# Side-chain replacements in a minibinder against SSC5D

This site poses a mixed chemical problem: loops crowded with acidic side chains lie beside exposed hydrophobic residues and backbone groups, and a binder covering them has to make up for the water it strips from the polar atoms. The target was a sequence from the soluble scavenger receptor cysteine-rich domain-containing protein SSC5D of Percomorphaceae.

Target sequence: MNCISPPTMLCTQIRLAGSTQCSGRVELFNGSTWGTVCDDDWDLRDAEVVCRQLNCGTALSAPGSALFGEGADPILLDDVACSGSERFLTECQSKEMGKHNCKHNEDAGVICSGEHSF

Starting minibinder, 83 residues: QSLEEIMDEASRLIRKMRNRRMSEARSRREWRKLRSAFRRMNRYVKAHPNLSGAQNRRARRVAAGYNALKKRLRREFGFYSYA

Computed backbone of the complex, before any changes:
Amino acid sequence: MNCISPPTMLCTQIRLAGSTQCSGRVELFNGSTWGTVCDDDWDLRDAEVVCRQLNCGTALSAPGSALFGEGADPILLDDVACSGSERFLTECQSKEMGKHNCKHNEDAGVICSGEHSF
Amino acid sequence: QSLEEIMDEASRLIRKMRNRRMSEARSRREWRKLRSAFRRMNRYVKAHPNLSGAQNRRARRVAAGYNALKKRLRREFGFYSYA
């Protein structure tokens, strides 16, 4: 279960699409659907949170411009501004979920170092 | 093309754009070159999961410089000039 209920649904689940287990387009689940992140102000601090959340080591790059392909689901986050220490991407500052001025040719991704410890 | 050559190219372009005053048109041309080098670096890093610690650290520094420059250029000249 990656959603925290009342008073608002807070979902923390993310995944990487369009490449490997530790690199790809960043997608998050909002409780109903998956969606993408716009690359506006997307940087290594944001990617570090994603890589750490997925147990993929450190962030090596925070590519944008849909390097890993354009998603088809709604764009859910824009202007993400992580400090780099957050446990979950959804804890970072951003525009209100679903608010953006983007197209899918601006989808954000990550390249992580690829550590996989279980 | 070697990862070192790609990273040298990207680093030079970042330094150039950071250290020189440029018109919007010149900035847009240099940005396209930098974006191309950055895309090539990312494709290389993606394809080679066993890079050395030093190579990984340098790739991170290039990415950090790229991200900072992108944010600055977006503020100065607007989003659509550098998409």

All structures and binding changes were computed, not measured, and reflect how a prediction model built and judged each variant's interface.

At the start, binder helix 2 lay against target P63, L67 and F68, while helix 3 ran from target L60 to the acidic loop holding target D39, D40, D41 and D43. Each design made one replacement in the template, the best design up to that point. Below, residues belong to the binder unless marked as the target's.

## Design 1: R74M

Predicted affinity after R74M was sharply reduced. In the template, R74 on helix 3 rested against target D40 and formed salt bridges with target D40 and D41. With methionine, the model found no reliable pose. Methionine is long but neutral, so the loss of charge pairing was the likely cause.

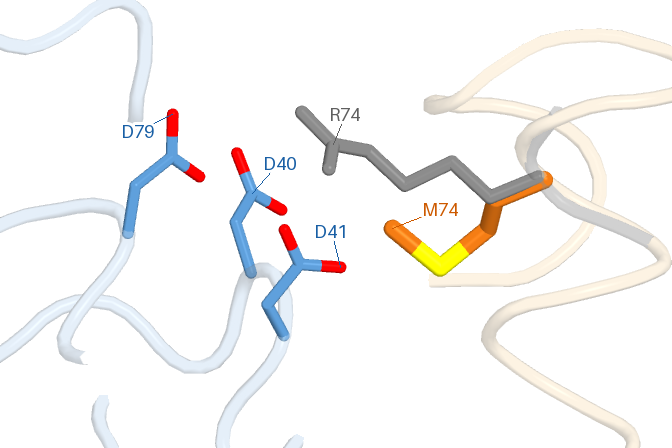
R74M overlaid on the template's pose, with the old side chain gray, the new one orange, and target D40, D41 and D79 blue. These views use one predicted model apiece and draw its polar contacts as dashes; the discussion ignores those that don't recur across predictions.

## Design 2: F38N

Following F38N, the modelled complex showed severely impaired binding. F38 on helix 2 only grazed target S61, yet the asparagine variant could not be placed with confidence. So light a contact does not explain the loss; the ring may have supported the binder's own structure.

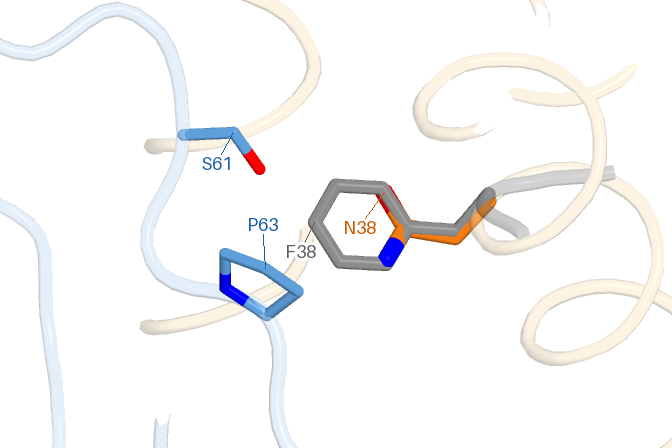
F38N beside target S61 and P63.

## Design 3: R43D

R43D made predicted binding much weaker. R43 on helix 2 had only brushed target L67, and the variant had no dependable pose. Aspartate is a poor helix former and brings negative charge toward an acidic site, either of which could have mattered more than that contact.

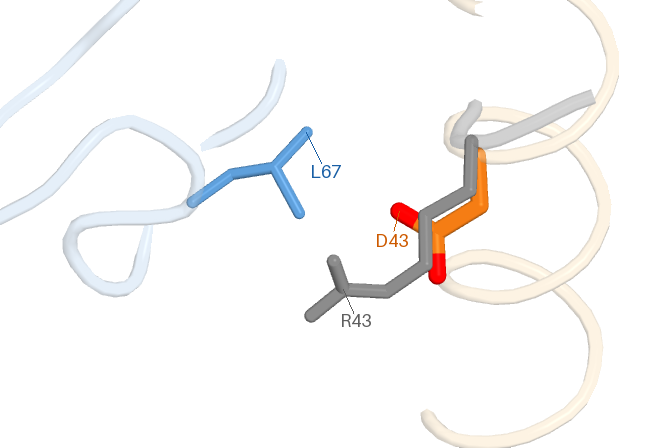
R43D beside target L67.

## Design 4: N67F

Following N67F, the target was expected to be bound far less well than by the template. N67 on helix 3 sat against target D43 and hydrogen-bonded to the backbone of target L44. Phenylalanine left the binding mode uncertain. It cannot make that bond, and its rigid ring may have been too large so near the target backbone.

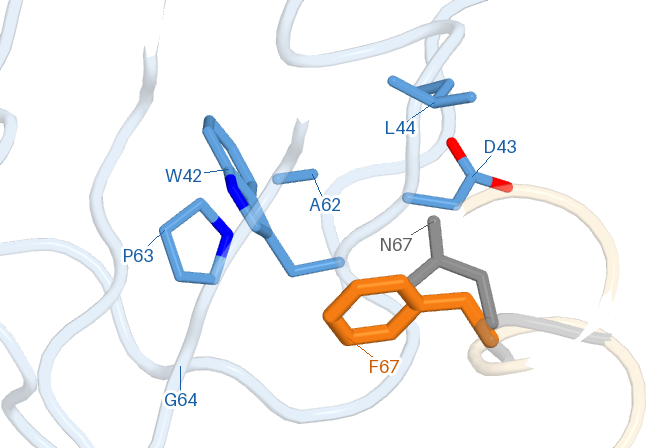
N67F overlaid on the template's pose, among target W42, D43, L44, A62, P63 and G64.

## Design 5: K71R

Against the target, K71R made for a far worse binder in the prediction. K71 on helix 3 lay against target D41 and D43, forming a salt bridge with the latter. Arginine kept the charge but gave no convincing complex. The contacts offer no clear reason, though the broad guanidinium group may have fitted less well than lysine's compact amine.

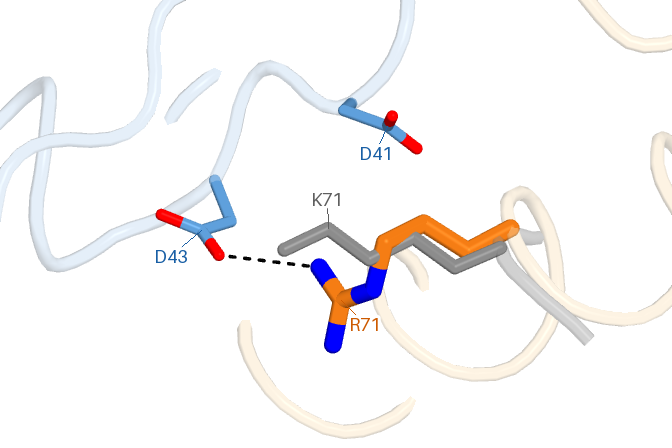
K71R beside target D41 and D43.

## Design 6: A59V

By the model's reckoning, the A59V variant was a much stronger binder than the template. A59 on helix 3 scarcely reached target L60, whereas valine packed against it. The two added methyl groups probably filled a gap and buried more of that leucine. This design became the template.

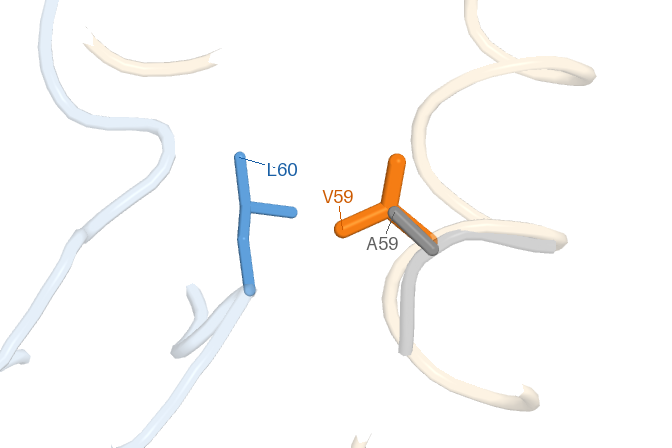
Binder A59V beside target L60.

## Design 7: N56R

Computed affinity after N56R was improved. Both side chains at this helix 3 position leaned on target L60, and no new bond accounted for the gain. Arginine's longer aliphatic stem may have covered the leucine better, or its charge may have suited the acidic target. N56R was carried forward with A59V.

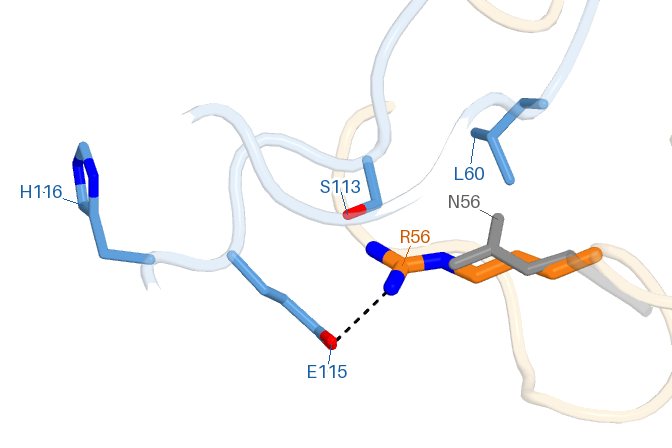
N56R with target L60, S113, E115 and H116.

## Design 8: Y82I

Following Y82I, the complex showed essentially unchanged predicted binding. Neither residue at this position in the C-terminal loop held a lasting target contact. Nearby Y80 gained a hydrogen bond to the backbone of target N101, without evident benefit. The template kept Y82.

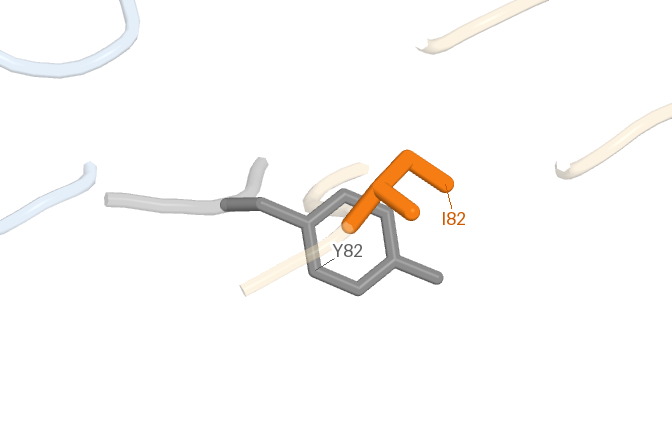
Y82I, with no target residue near enough to draw.

## Design 9: M17L

M17L made no appreciable difference to modelled binding. This helix 1 position had no persistent target contact with either hydrophobic side chain. Elsewhere, R60 gained a salt bridge with target E48 and S81 a hydrogen bond to target E106, so added contacts did not always mean a better design. The replacement was not kept.

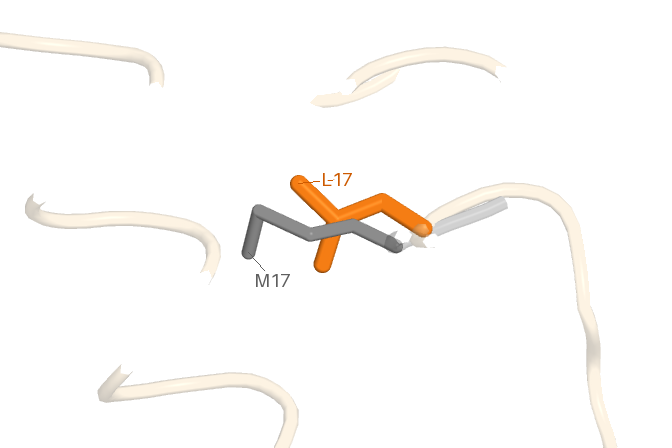
M17L, with no target residue within drawing range.

## Design 10: N67L

Following N67L, the target was predicted to be bound about as well as by the template. Leucine still rested on target D43 but gave up asparagine's hydrogen bonds to the backbone of target W42 and L44. K70 also lost its bond to the backbone of target D39.

These bonds appeared dispensable here, which points to size or shape as the trouble with N67F, although that was tested on an earlier template. N67 stayed.

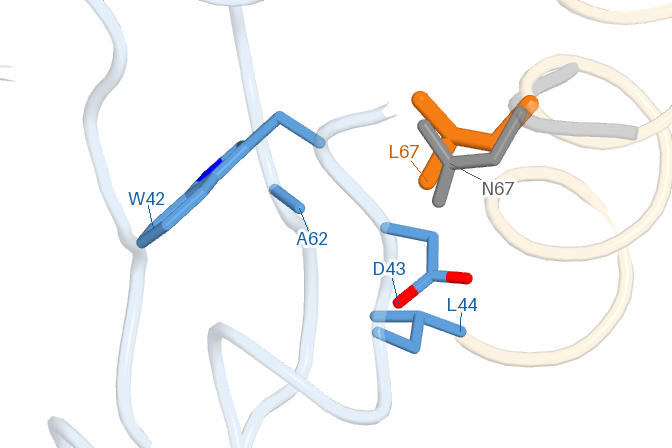
N67L among target W42, D43, L44 and A62.

## Design 11: A63R

A63R made for a far poorer predicted binder. The methyl group of A63 on helix 3 nestled against target L44 and S61, and with arginine no trustworthy pose emerged. There was probably no room for a long side chain, however well its charge suited the target overall.

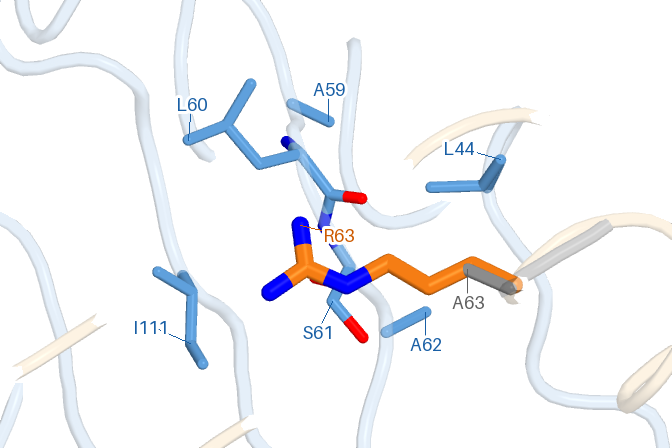
A63R overlaid on the template's pose, among target L44, A59, L60, S61, A62 and I111.

## Design 12: Y82R

The model judged the Y82R variant about as good a binder as the template. Tyrosine had no stable target contact, and arginine only skimmed target N101 and E106. The added charge formed no salt bridge from this loop position, and the template was retained.

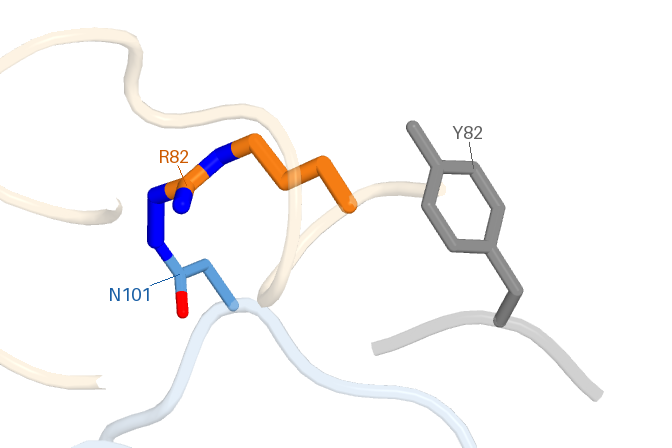
Y82R near target N101, with the old binder overlaid on the new pose.

## Design 13: F38Y

Predicted affinity after F38Y was reduced. Phenylalanine lightly touched target S61 and P63; tyrosine hydrogen-bonded to target S61, and R60 gained a salt bridge with target E48. These gains do not explain the decline. Perhaps the hydroxyl cost more to desolvate or accommodate than its bond returned.

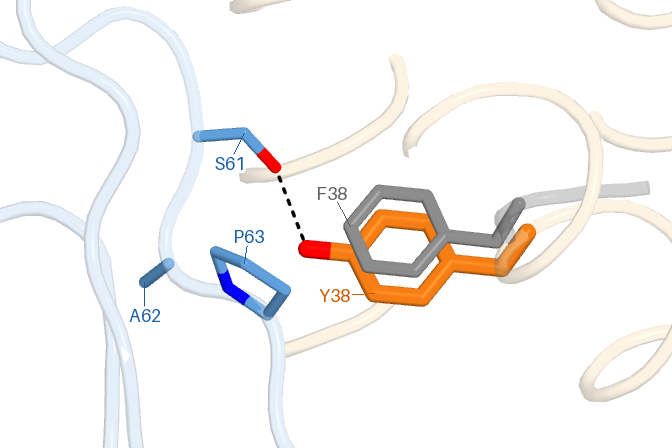
F38Y beside target S61, A62 and P63.

## Design 14: R60Y

Following R60Y, the computed complex showed greatly impaired binding. In this template, R60 on helix 3 lay across target A59 and L60, and in several other designs it also paired with target E48. The tyrosine variant had no well-defined pose. A rigid, neutral ring presumably could not stand in for a flexible stem with a charged tip.

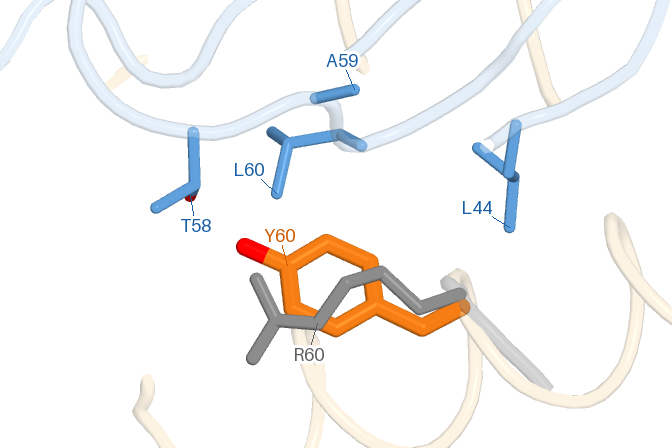
R60Y overlaid on the template's pose, with target L44, T58, A59 and L60.

## Design 15: Y80K

Y80K made predicted binding stronger. Y80 in the C-terminal loop had made only glancing contact with target E106. Lysine packed against that glutamate, formed salt bridges with target D40 and E106, and hydrogen-bonded to the backbone and side chain of target N101. Y82 also settled against target N105 and E106.

The amine appeared to anchor the binder's loop between two acidic loops of the target. Y80K joined the template.

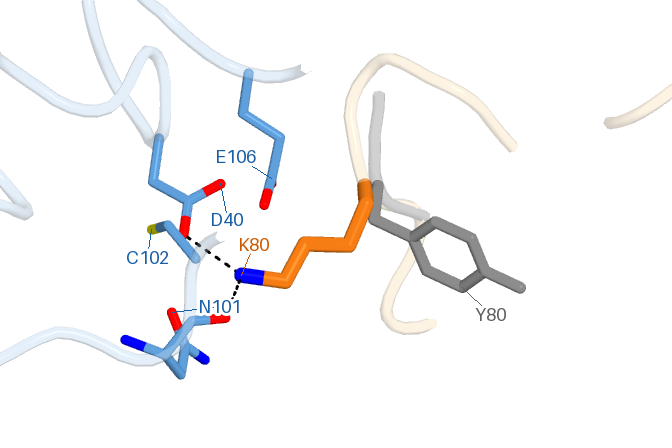
Y80K among target D40, N101, C102 and E106.

## Design 16: S81R

Following S81R, the target was expected to be bound less well than by the template. In the same binder loop, S81 hydrogen-bonded to target D39 and S65. Arginine instead bonded to the backbone of target N101 and formed a salt bridge with target E106, while Y82 lost its packing against target N105 and E106. It may have unsettled the loop by reaching for partners K80 already used.

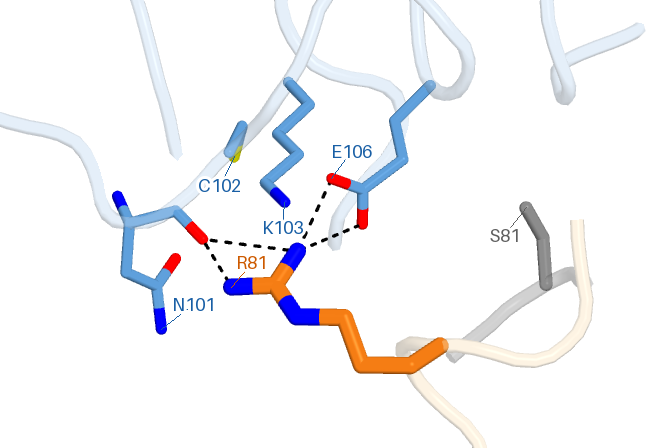
S81R with target N101, C102, K103 and E106, the old binder overlaid on the new pose.

## Design 17: F38A

Against the target, F38A made for a worse binder in the model. Phenylalanine's faint contacts with target S61, A62 and P63 disappeared with alanine. Since asparagine and tyrosine had also fared poorly, this position seemed to favor a large, wholly nonpolar side chain.

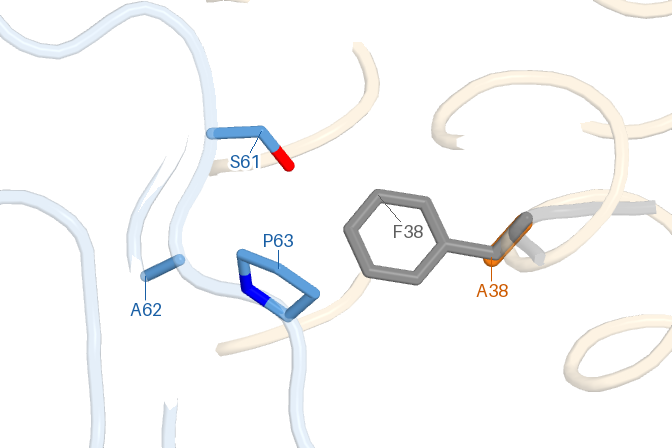
F38A beside target S61, A62 and P63.

## Design 18: R60I

By the model's estimate, the R60I variant was a much weaker binder than the template. R60 had formed a salt bridge with target E48, hydrogen-bonded to the backbone of target A59 and rested on target L60. The variant adopted a different pose, with isoleucine against target I111 and F118. As with R60Y, losing arginine's reach and charge probably removed an interaction that positioned helix 3.

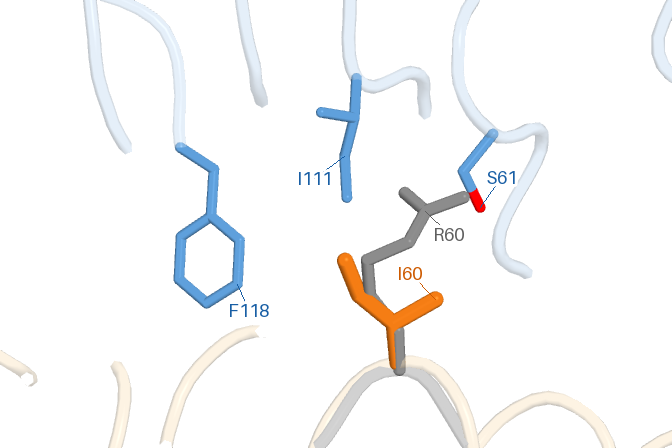
R60I with target S61, I111 and F118, the old binder overlaid on the new pose.

## The best design

Design 15, carrying A59V, N56R and Y80K, ranked highest. Its interface was modelled with confidence, and its predicted binding was far better than the starting design's.

Final sequence: QSLEEIMDEASRLIRKMRNRRMSEARSRREWRKLRSAFRRMNRYVKAHPNLSGAQRRRVRRVAAGYNALKKRLRREFGFKSYA

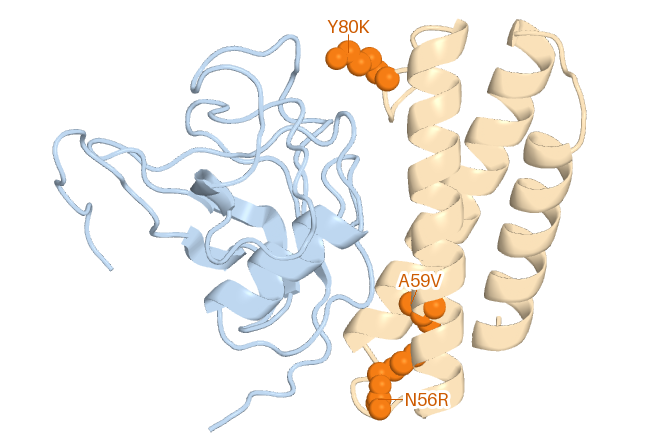
The final complex, with the target pale blue, the binder pale orange, and the side chains from N56R, A59V and Y80K as orange spheres.

## What this target wants from a binder

The predictions favored precisely placed positive charges: R60 facing target E48, K71 facing target D43, R74 facing target D40, D41 and D79, and K80 between target D40 and E106. K70 paired with target D39 but was never varied. Around target L60, they favored valine at position 59 and arginine at 56. Position 63 suited a small side chain, 67 accepted asparagine or leucine, and 81 did better as serine than as arginine.

On helix 2, the predictions favored keeping F38 and R43, while R39, N42 and K46 made contacts whose importance went untested. Positions 17 and 82 were indifferent to the replacements tried, although 82 was varied only before it packed against the target.

They disfavored bulk at 63, an aromatic ring at 67, neutral residues at 60 or 74, aspartate at 43, and smaller or more polar residues at 38. Even arginine for lysine at 71 fared badly, suggesting that a side chain here needs a suitable shape as well as a complementary charge.